Q: The target is muconolactone Delta-isomerase: MDFLVRIDTARVHELPTDELEDITTRERARGRELMAEGVLRHLWSVPGRSANIGIWSAADADALNEALASLPIRPYVDIDVTPLATHPMTAENPAT

The starting antibody Fv, numbered sequentially along each chain, is: VH: EVQLQESGAELVRPGTSVKMSCKAAGYTFTKHWIGWVKQRPGHGLEWIGDIAPRTGYTNYNEKFKGKATLTADTSSSTAYMQLSSLTSEDSALYYCARESDGDDLPYAYWGQGTLVTVSA VL: DIVMTQSPASLSASVGETVTITCRASENVDFFVTWYQQKQGKSPQLLVYNANKLAEGVPSRFSGSGSGTQFSLKINSLQPEDFGSYYCQHSTLTPWTFGTGTKLEIK

This is the structural model for those sequences.
Amino acid sequence: MDFLVRIDTARVHELPTDELEDITTRERARGRELMAEGVLRHLWSVPGRSANIGIWSAADADALNEALASLPIRPYVDIDVTPLATHPMTAENPAT
Amino acid sequence: EVQLQESGAELVRPGTSVKMSCKAAGYTFTKHWIGWVKQRPGHGLEWIGDIAPRTGYTNYNEKFKGKATLTADTSSSTAYMQLSSLTSEDSALYYCARESDGDDLPYAYWGQGTLVTVSA
Amino acid sequence: DIVMTQSPASLSASVGETVTITCRASENVDFFVTWYQQKQGKSPQLLVYNANKLAEGVPSRFSGSGSGTQFSLKINSLQPEDFGSYYCQHSTLTPWTFGTGTKLEIK
């Protein structure tokens, strides 16, 4: 099941420099693990904002919430989730 | 003890292709990206690209698009790089590398390198 | 692509001396800079990550500094095993380009 996930990261930058460097390093590493495992499928920066948008794959909403909770930045960010379904135009030829 | 074992040296002709391997051991292969790096004498190190083994997702340096093809076989814990349409410019030492554990992304684990020699 | 320019390209020094190698990025790379050491005939080895963090097992005579576009690797009290080549690399966005390299030779 796919989800559109928007993450507002503006408040992360309010951390002291040493803490910001540590959490940013851990966040990048966790993000690449999630991509390697196929949970985080696509990720984009939002131009002009401290935010990103991604396509996440999880069995259900609980599994998605568990994956999002594993992000080091989770306590400092606002997350907006939109569940996605197969569109009729792509139903017989799913993306590969 | 993370280990990356690369395939042996290759002596190949111009215009042909070569496929080299990087066998991973000592960690869960599908949890980490594998990067590939080219080194020629006098040219330093060049990043070719990386691959996420579970999904086959790849990033390529634009200079190597169409030249290099990265693949992975999760059943054998082996990453592959194929170089096509070989020229003398492709004669180099090629490394595979894995990102560090946990909290950083630099390449902490390197294979021993595969020497490719393209000769008429 | 972000270009990483190292200086000097080569450097001669004696055991016991202190040397500094610099790396300049063509664009802001924050602190996402890594330093590698490559001894003759060996694979590159991680020395410093995130500009100033020593990798596991790296002697404290190595230190990294910098942020943004200017970075330095300092080696205090050179030892015989420190001679070889040094490369910086950024990992801000792909491609993860390497610096031009610095060869450190025994005087």

Every structure and binding outcome here is predicted, and none is measured.

The first design changes heavy D to E at position 103 and light T to D at position 92. Heavy D103 rests against target R26, and light T92 grazes target R28. How is the bound state affected?

A: It is predicted to be stabilised, and this design becomes the parent sequence. Heavy E103 brushes target T25 and A29, while light D92 still grazes target R28. Heavy K31 gains contact with target E37, and heavy A52 eases off target A36. These contacts do not clearly explain the gain.

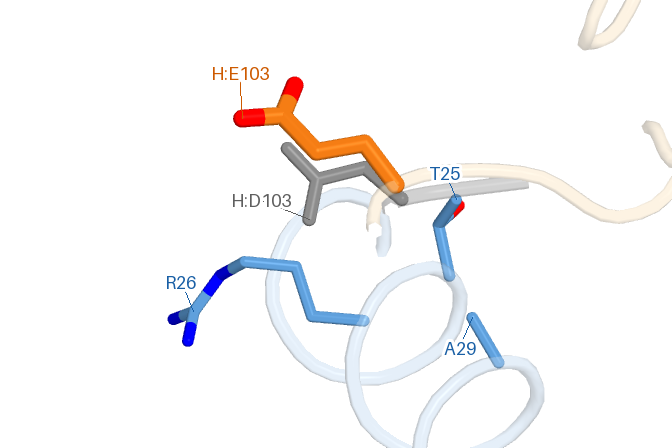
Heavy D to E at position 103, with the old side chain gray, the new one orange, and target T25, R26 and A29 blue. Only one of the repeated predictions is pictured each time, with dashes for its possible hydrogen bonds; the discussion ignores those that don't recur across predictions.

Q: Next come heavy P to I at position 53 and light F to Y at position 32. The proline grazes target A36, and the phenylalanine lies against target T24 and R28. Does this design bind less well than the parent sequence?

A: Yes, far less well by prediction, so both changes are dropped. No reliable bound arrangement emerges, and either change could be responsible.

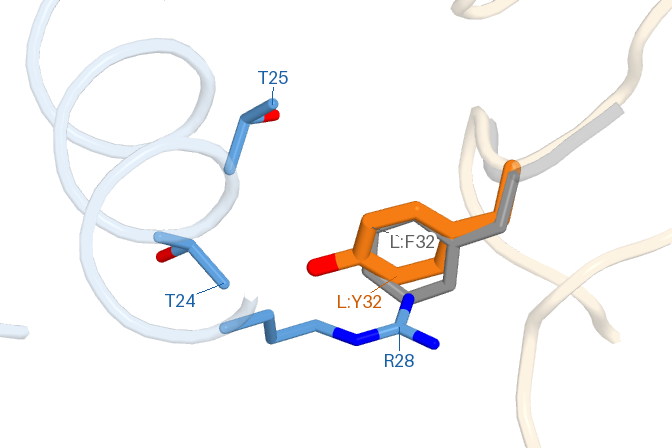
Light F to Y at position 32, with target T24, T25 and R28.

Q: Heavy L105 contacts target R28 and R32, and the backbone of light S91 hydrogen-bonds to target R28. Do heavy L to F at position 105 and light S to E at position 91 leave binding unchanged?

A: No, predicted binding goes down, and the parent sequence stays. Those contacts persist, and the phenylalanine adds target A29. However, heavy K31 loses its salt bridge to target E37, and heavy E103 nears the similarly charged target D22, which may explain the decline.

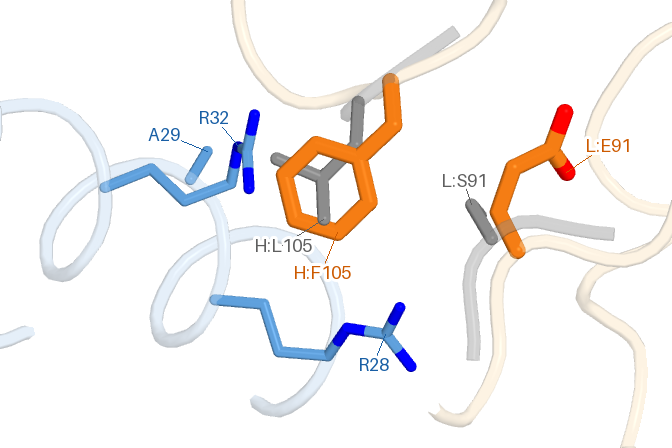
Heavy L to F at position 105 and light S to E at position 91, with target R28, A29 and R32.

Q: Heavy R54 touches target E37 and hydrogen-bonds to its backbone, while heavy D104 meets target T25. Is affinity gained or lost with heavy R to H at position 54 and heavy D to Q at position 104?

A: Modelled affinity is lost, so neither is kept. The histidine touches target E37 and G38 without that hydrogen bond, and the glutamine still meets target T25. Light D92 gains a salt bridge to target R28, apparently too little to offset the missing bond and lost light-chain contacts with target T24 and T25.

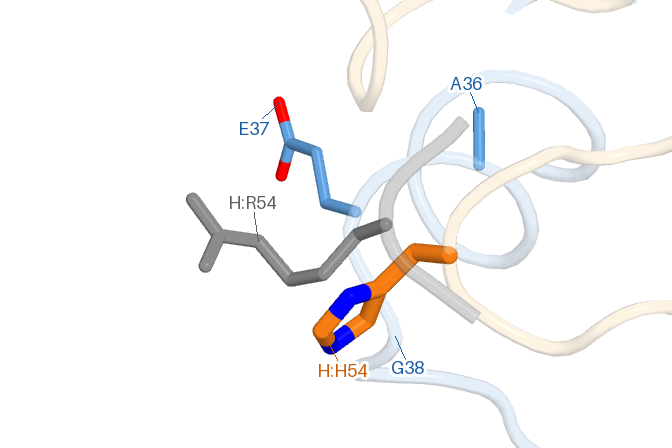
Heavy R to H at position 54, with target A36, E37 and G38.

Q: Heavy E103 skims target T25 and A29, and heavy L105 leans on target R28 and R32. What do heavy E to A at position 103 and heavy L to F at position 105 do to the bound state?

A: They are predicted to destabilise it and are discarded. The alanine only brushes target A29, and the phenylalanine target T25. Losing the leucine's packing and the salt bridge from heavy K31 to target E37 probably contributes.

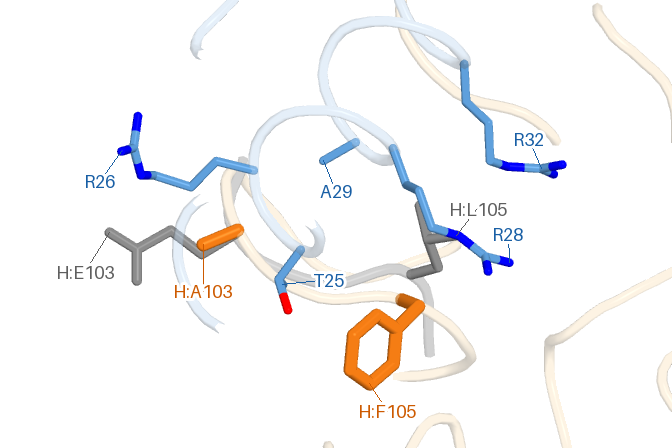
Heavy E to A at position 103 and L to F at position 105, with target T25, R28, A29 and R32.

Q: Heavy D50 forms a salt bridge with target R32, and light F31 rests on target E21. Is binding weaker with heavy D to N at position 50 and light F to W at position 31?

A: Yes, it is computed to be much weaker, and the parent sequence stands. The antibody has no dependable placement. Removing the charge that pairs with target R32 is a plausible cause, though the bulkier tryptophan may also matter.

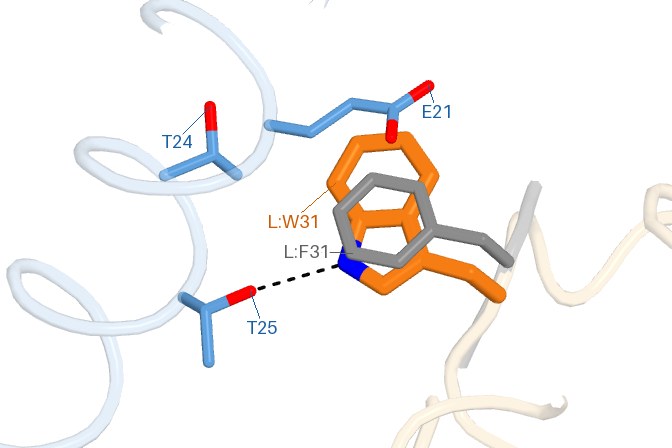
Light F to W at position 31, with target E21, T24 and T25.

Q: Heavy D50 and E99 both form salt bridges with target R32. Is binding unchanged by heavy D to I at position 50 with heavy E to Q at position 99?

A: No, predicted binding falls sharply, and both are dropped. No convincing complex forms, possibly because the target arginine loses two negative partners at once.

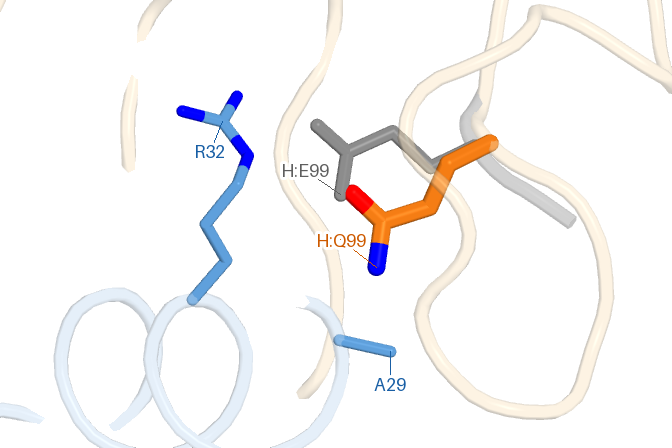
Heavy E to Q at position 99, overlaid on the earlier design's pose, with target A29 and R32.

Q: Heavy E99 also lies against target R32. Does heavy E to D at position 99 alone gain or lose affinity?

A: It loses predicted affinity and is not kept. Aspartate preserves the salt bridge but not the packing, suggesting that reach matters as well as charge.

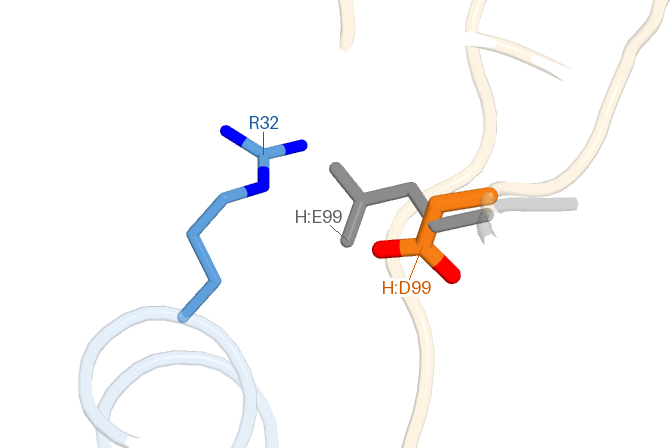
Heavy E to D at position 99, with target R32.

Q: How does heavy E to I at position 99, replacing that same partner of target R32, affect the bound state?

A: The modelled bound state is destabilised, so glutamate stays. The binding geometry becomes uncertain, perhaps because a branched, nonpolar side chain cannot balance the arginine's charge.

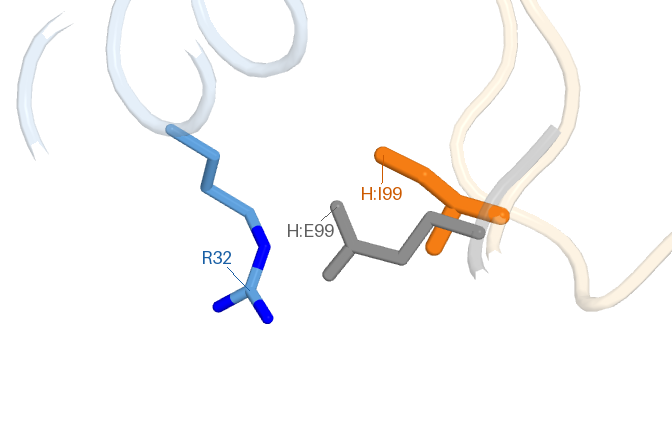
Heavy E to I at position 99, with target R32.

Q: Heavy K31 forms a salt bridge with target E37, and light N50 hydrogen-bonds to target T25. Do heavy K to Y at position 31 and light N to L at position 50 weaken binding?

A: Yes, greatly in the prediction, so neither carries forward. There is no trustworthy pose to inspect, but tyrosine lacks the charge and leucine the hydrogen-bonding side chain, so either could hurt.

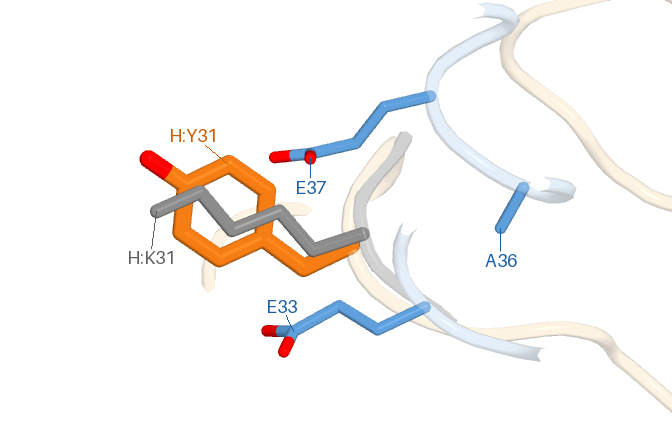
Heavy K to Y at position 31, overlaid on the earlier design's pose, with target E33, A36 and E37.

Q: Heavy W33 covers target R32, M35 and A36 and hydrogen-bonds to that arginine's backbone. Does heavy W to D at position 33 leave binding unchanged?

A: No, computed binding drops steeply, and tryptophan stays. The antibody cannot be placed reliably. A small acid probably cannot replace the broad ring, even beside an arginine.

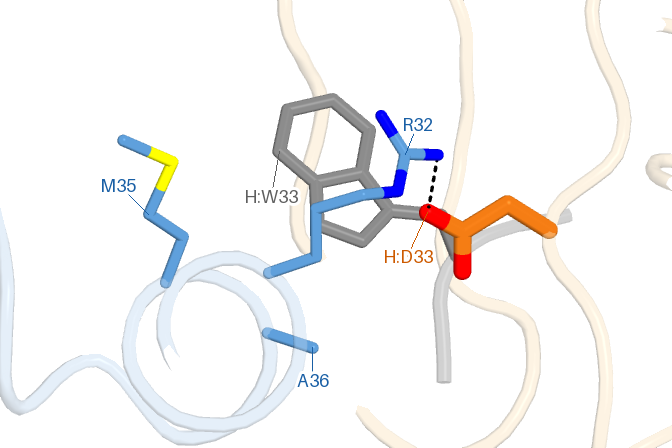
Heavy W to D at position 33, with target R32, M35 and A36.

Q: Heavy R54 holds target E37, and heavy G102 grazes target R26 and A29. Does affinity rise or fall with heavy R to K at position 54 and heavy G to E at position 102?

A: It is expected to fall, so the parent sequence remains. Lysine keeps the arginine's contacts, while the glutamate finds no lasting partner. The cost may lie elsewhere, as heavy K31 loses packing against target E37 and light N50 its bond to target T25.

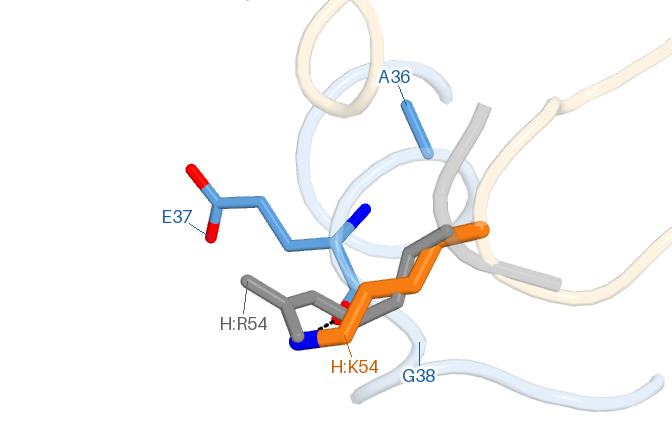
Heavy R to K at position 54, with target A36, E37 and G38.

Q: Heavy A52 lightly touches target M35 and A36, and heavy D104 sits against target T25. What is the impact of heavy A to D at position 52 with heavy D to R at position 104?

A: The predicted bound state is strongly destabilised, and both are rejected. No clear pose emerges. Repulsion is conceivable, either between the aspartate and target E37 or between the new arginine and the target's arginines.

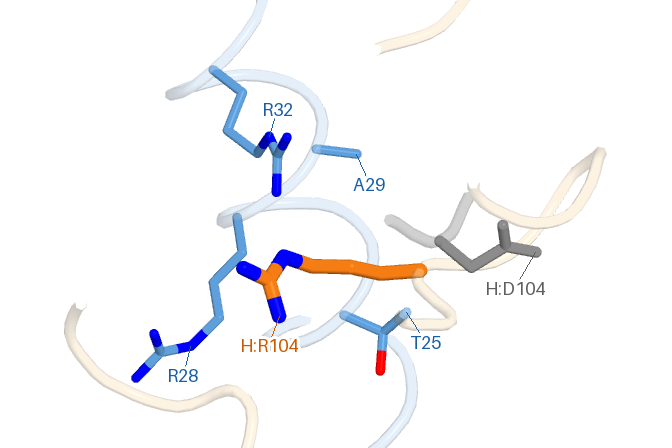
Heavy D to R at position 104, with target T25, R28, A29 and R32.

Q: Light L93 has no consistent target contact. Does the design with light L to I at position 93 bind less well?

A: No, it is predicted to bind about as well, and the parent sequence is retained. Isoleucine also stays clear of the target. Target T25 gains contact with light F31 and loses its bond to light N50, shifts that may cancel.

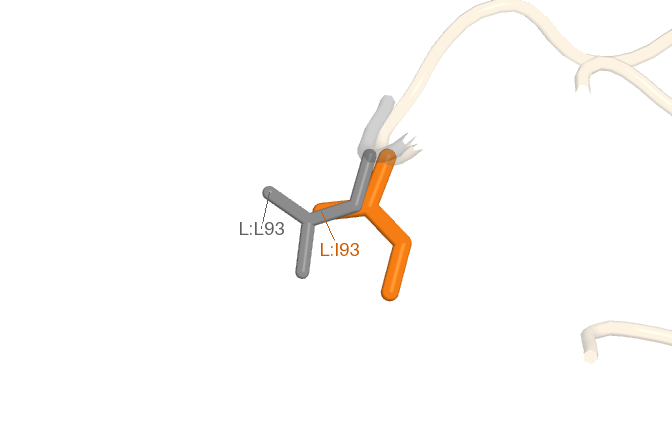
Light L to I at position 93, with no target residue near enough to draw.

Q: Light S91 bonds to target R28 through its backbone. Does light S to Q at position 91 leave binding as it is?

A: No, modelled binding goes down, so serine stays. The backbone bond survives, but light F32 loses its packing against target T24 and light N50 its bond to target T25. The longer side chain may nudge its neighbours away.

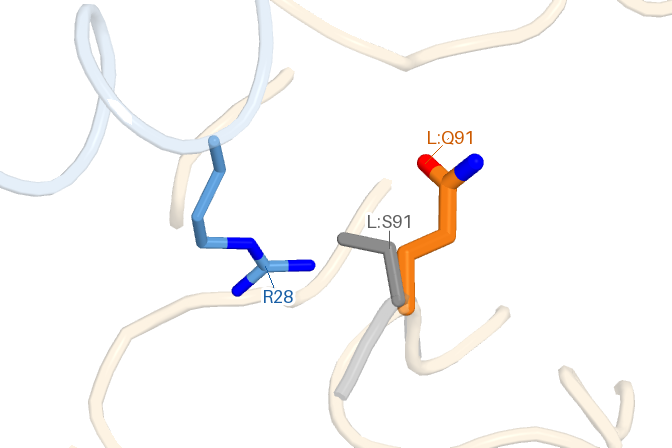
Light S to Q at position 91, with target R28.

Q: Heavy A52 only just reaches target M35 and A36. Does heavy A to Y at position 52 gain or lose affinity?

A: It gains a great deal of predicted affinity, and this design becomes the parent sequence. Tyrosine lies across target E33, A36 and E37 and hydrogen-bonds to the last. Heavy R54 gains a salt bridge to target E37, and heavy T55 touches target A36 and bonds to its backbone. Filling this space appears to outweigh losing heavy K31's hold on target E37 and heavy W33's hydrogen bond.

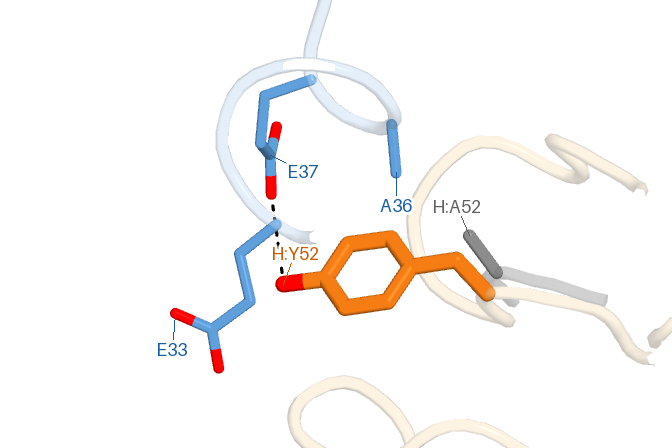
Heavy A to Y at position 52, with the old binder overlaid on the new pose beside target E33, A36 and E37.

Q: Heavy L105 now rests on target A29. How does heavy L to F at position 105 alone affect the bound state?

A: Its predicted stability is essentially unaltered, so leucine stays. Phenylalanine reaches target T25, R28, A29 and R32, but the wider contact brings no evident benefit.

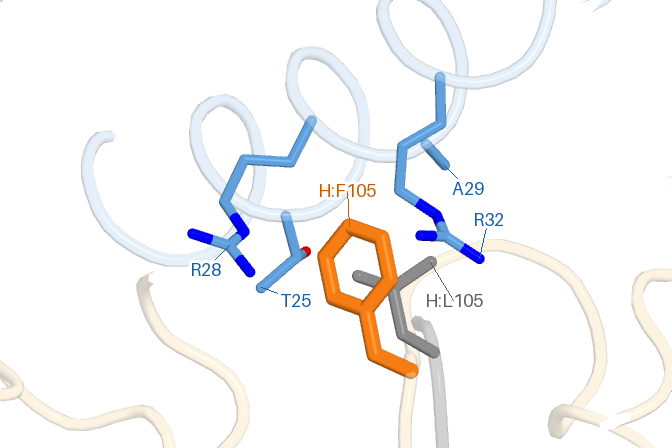
Heavy L to F at position 105, with target T25, R28, A29 and R32.

Q: Which design is best overall?

A: It combines heavy D to E at position 103, light T to D at position 92 and heavy A to Y at position 52. It is predicted to bind far better than the start, with moderate confidence in the interface. Its sequence is: VH: EVQLQESGAELVRPGTSVKMSCKAAGYTFTKHWIGWVKQRPGHGLEWIGDIYPRTGYTNYNEKFKGKATLTADTSSSTAYMQLSSLTSEDSALYYCARESDGEDLPYAYWGQGTLVTVSA VL: DIVMTQSPASLSASVGETVTITCRASENVDFFVTWYQQKQGKSPQLLVYNANKLAEGVPSRFSGSGSGTQFSLKINSLQPEDFGSYYCQHSDLTPWTFGTGTKLEIK

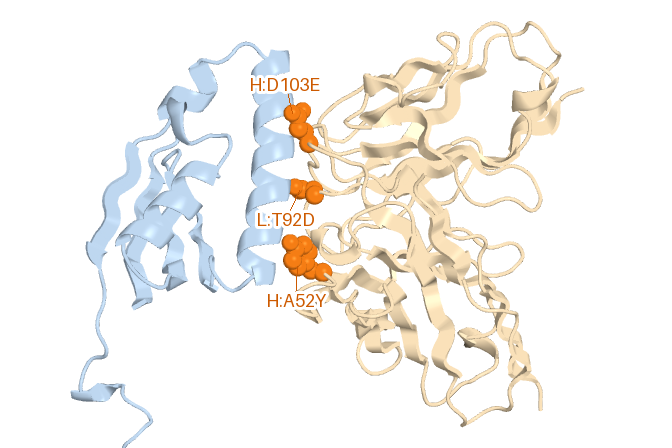
The final complex, with the target pale blue, the binder pale orange and the changed side chains as orange spheres.

Q: What does this target want from a binder?

A: The predictions favor aromatic packing and complementary charges along its helical surface. The clearest gain is tyrosine at heavy position 52, which joins heavy R54 and T55 around target A36 and E37. Target R32 sits against heavy W33 and light W96 and pairs with the acidic heavy D50. Glutamate is preferred at heavy position 99, although in the final model it lies near target E33 and no longer bridges to target R32.

On the light chain, the rings of F31 and F32 cover target E21, T24 and R28. The polar light N50 bonds to target T25, and the small light S91 and acidic light D92 hold target R28.

The predictions argue against trading heavy W33 for a small acid, shortening heavy E99 or making it nonpolar, and lengthening light S91. Removing the charge of heavy D50 also looks risky, though that evidence comes only from paired changes.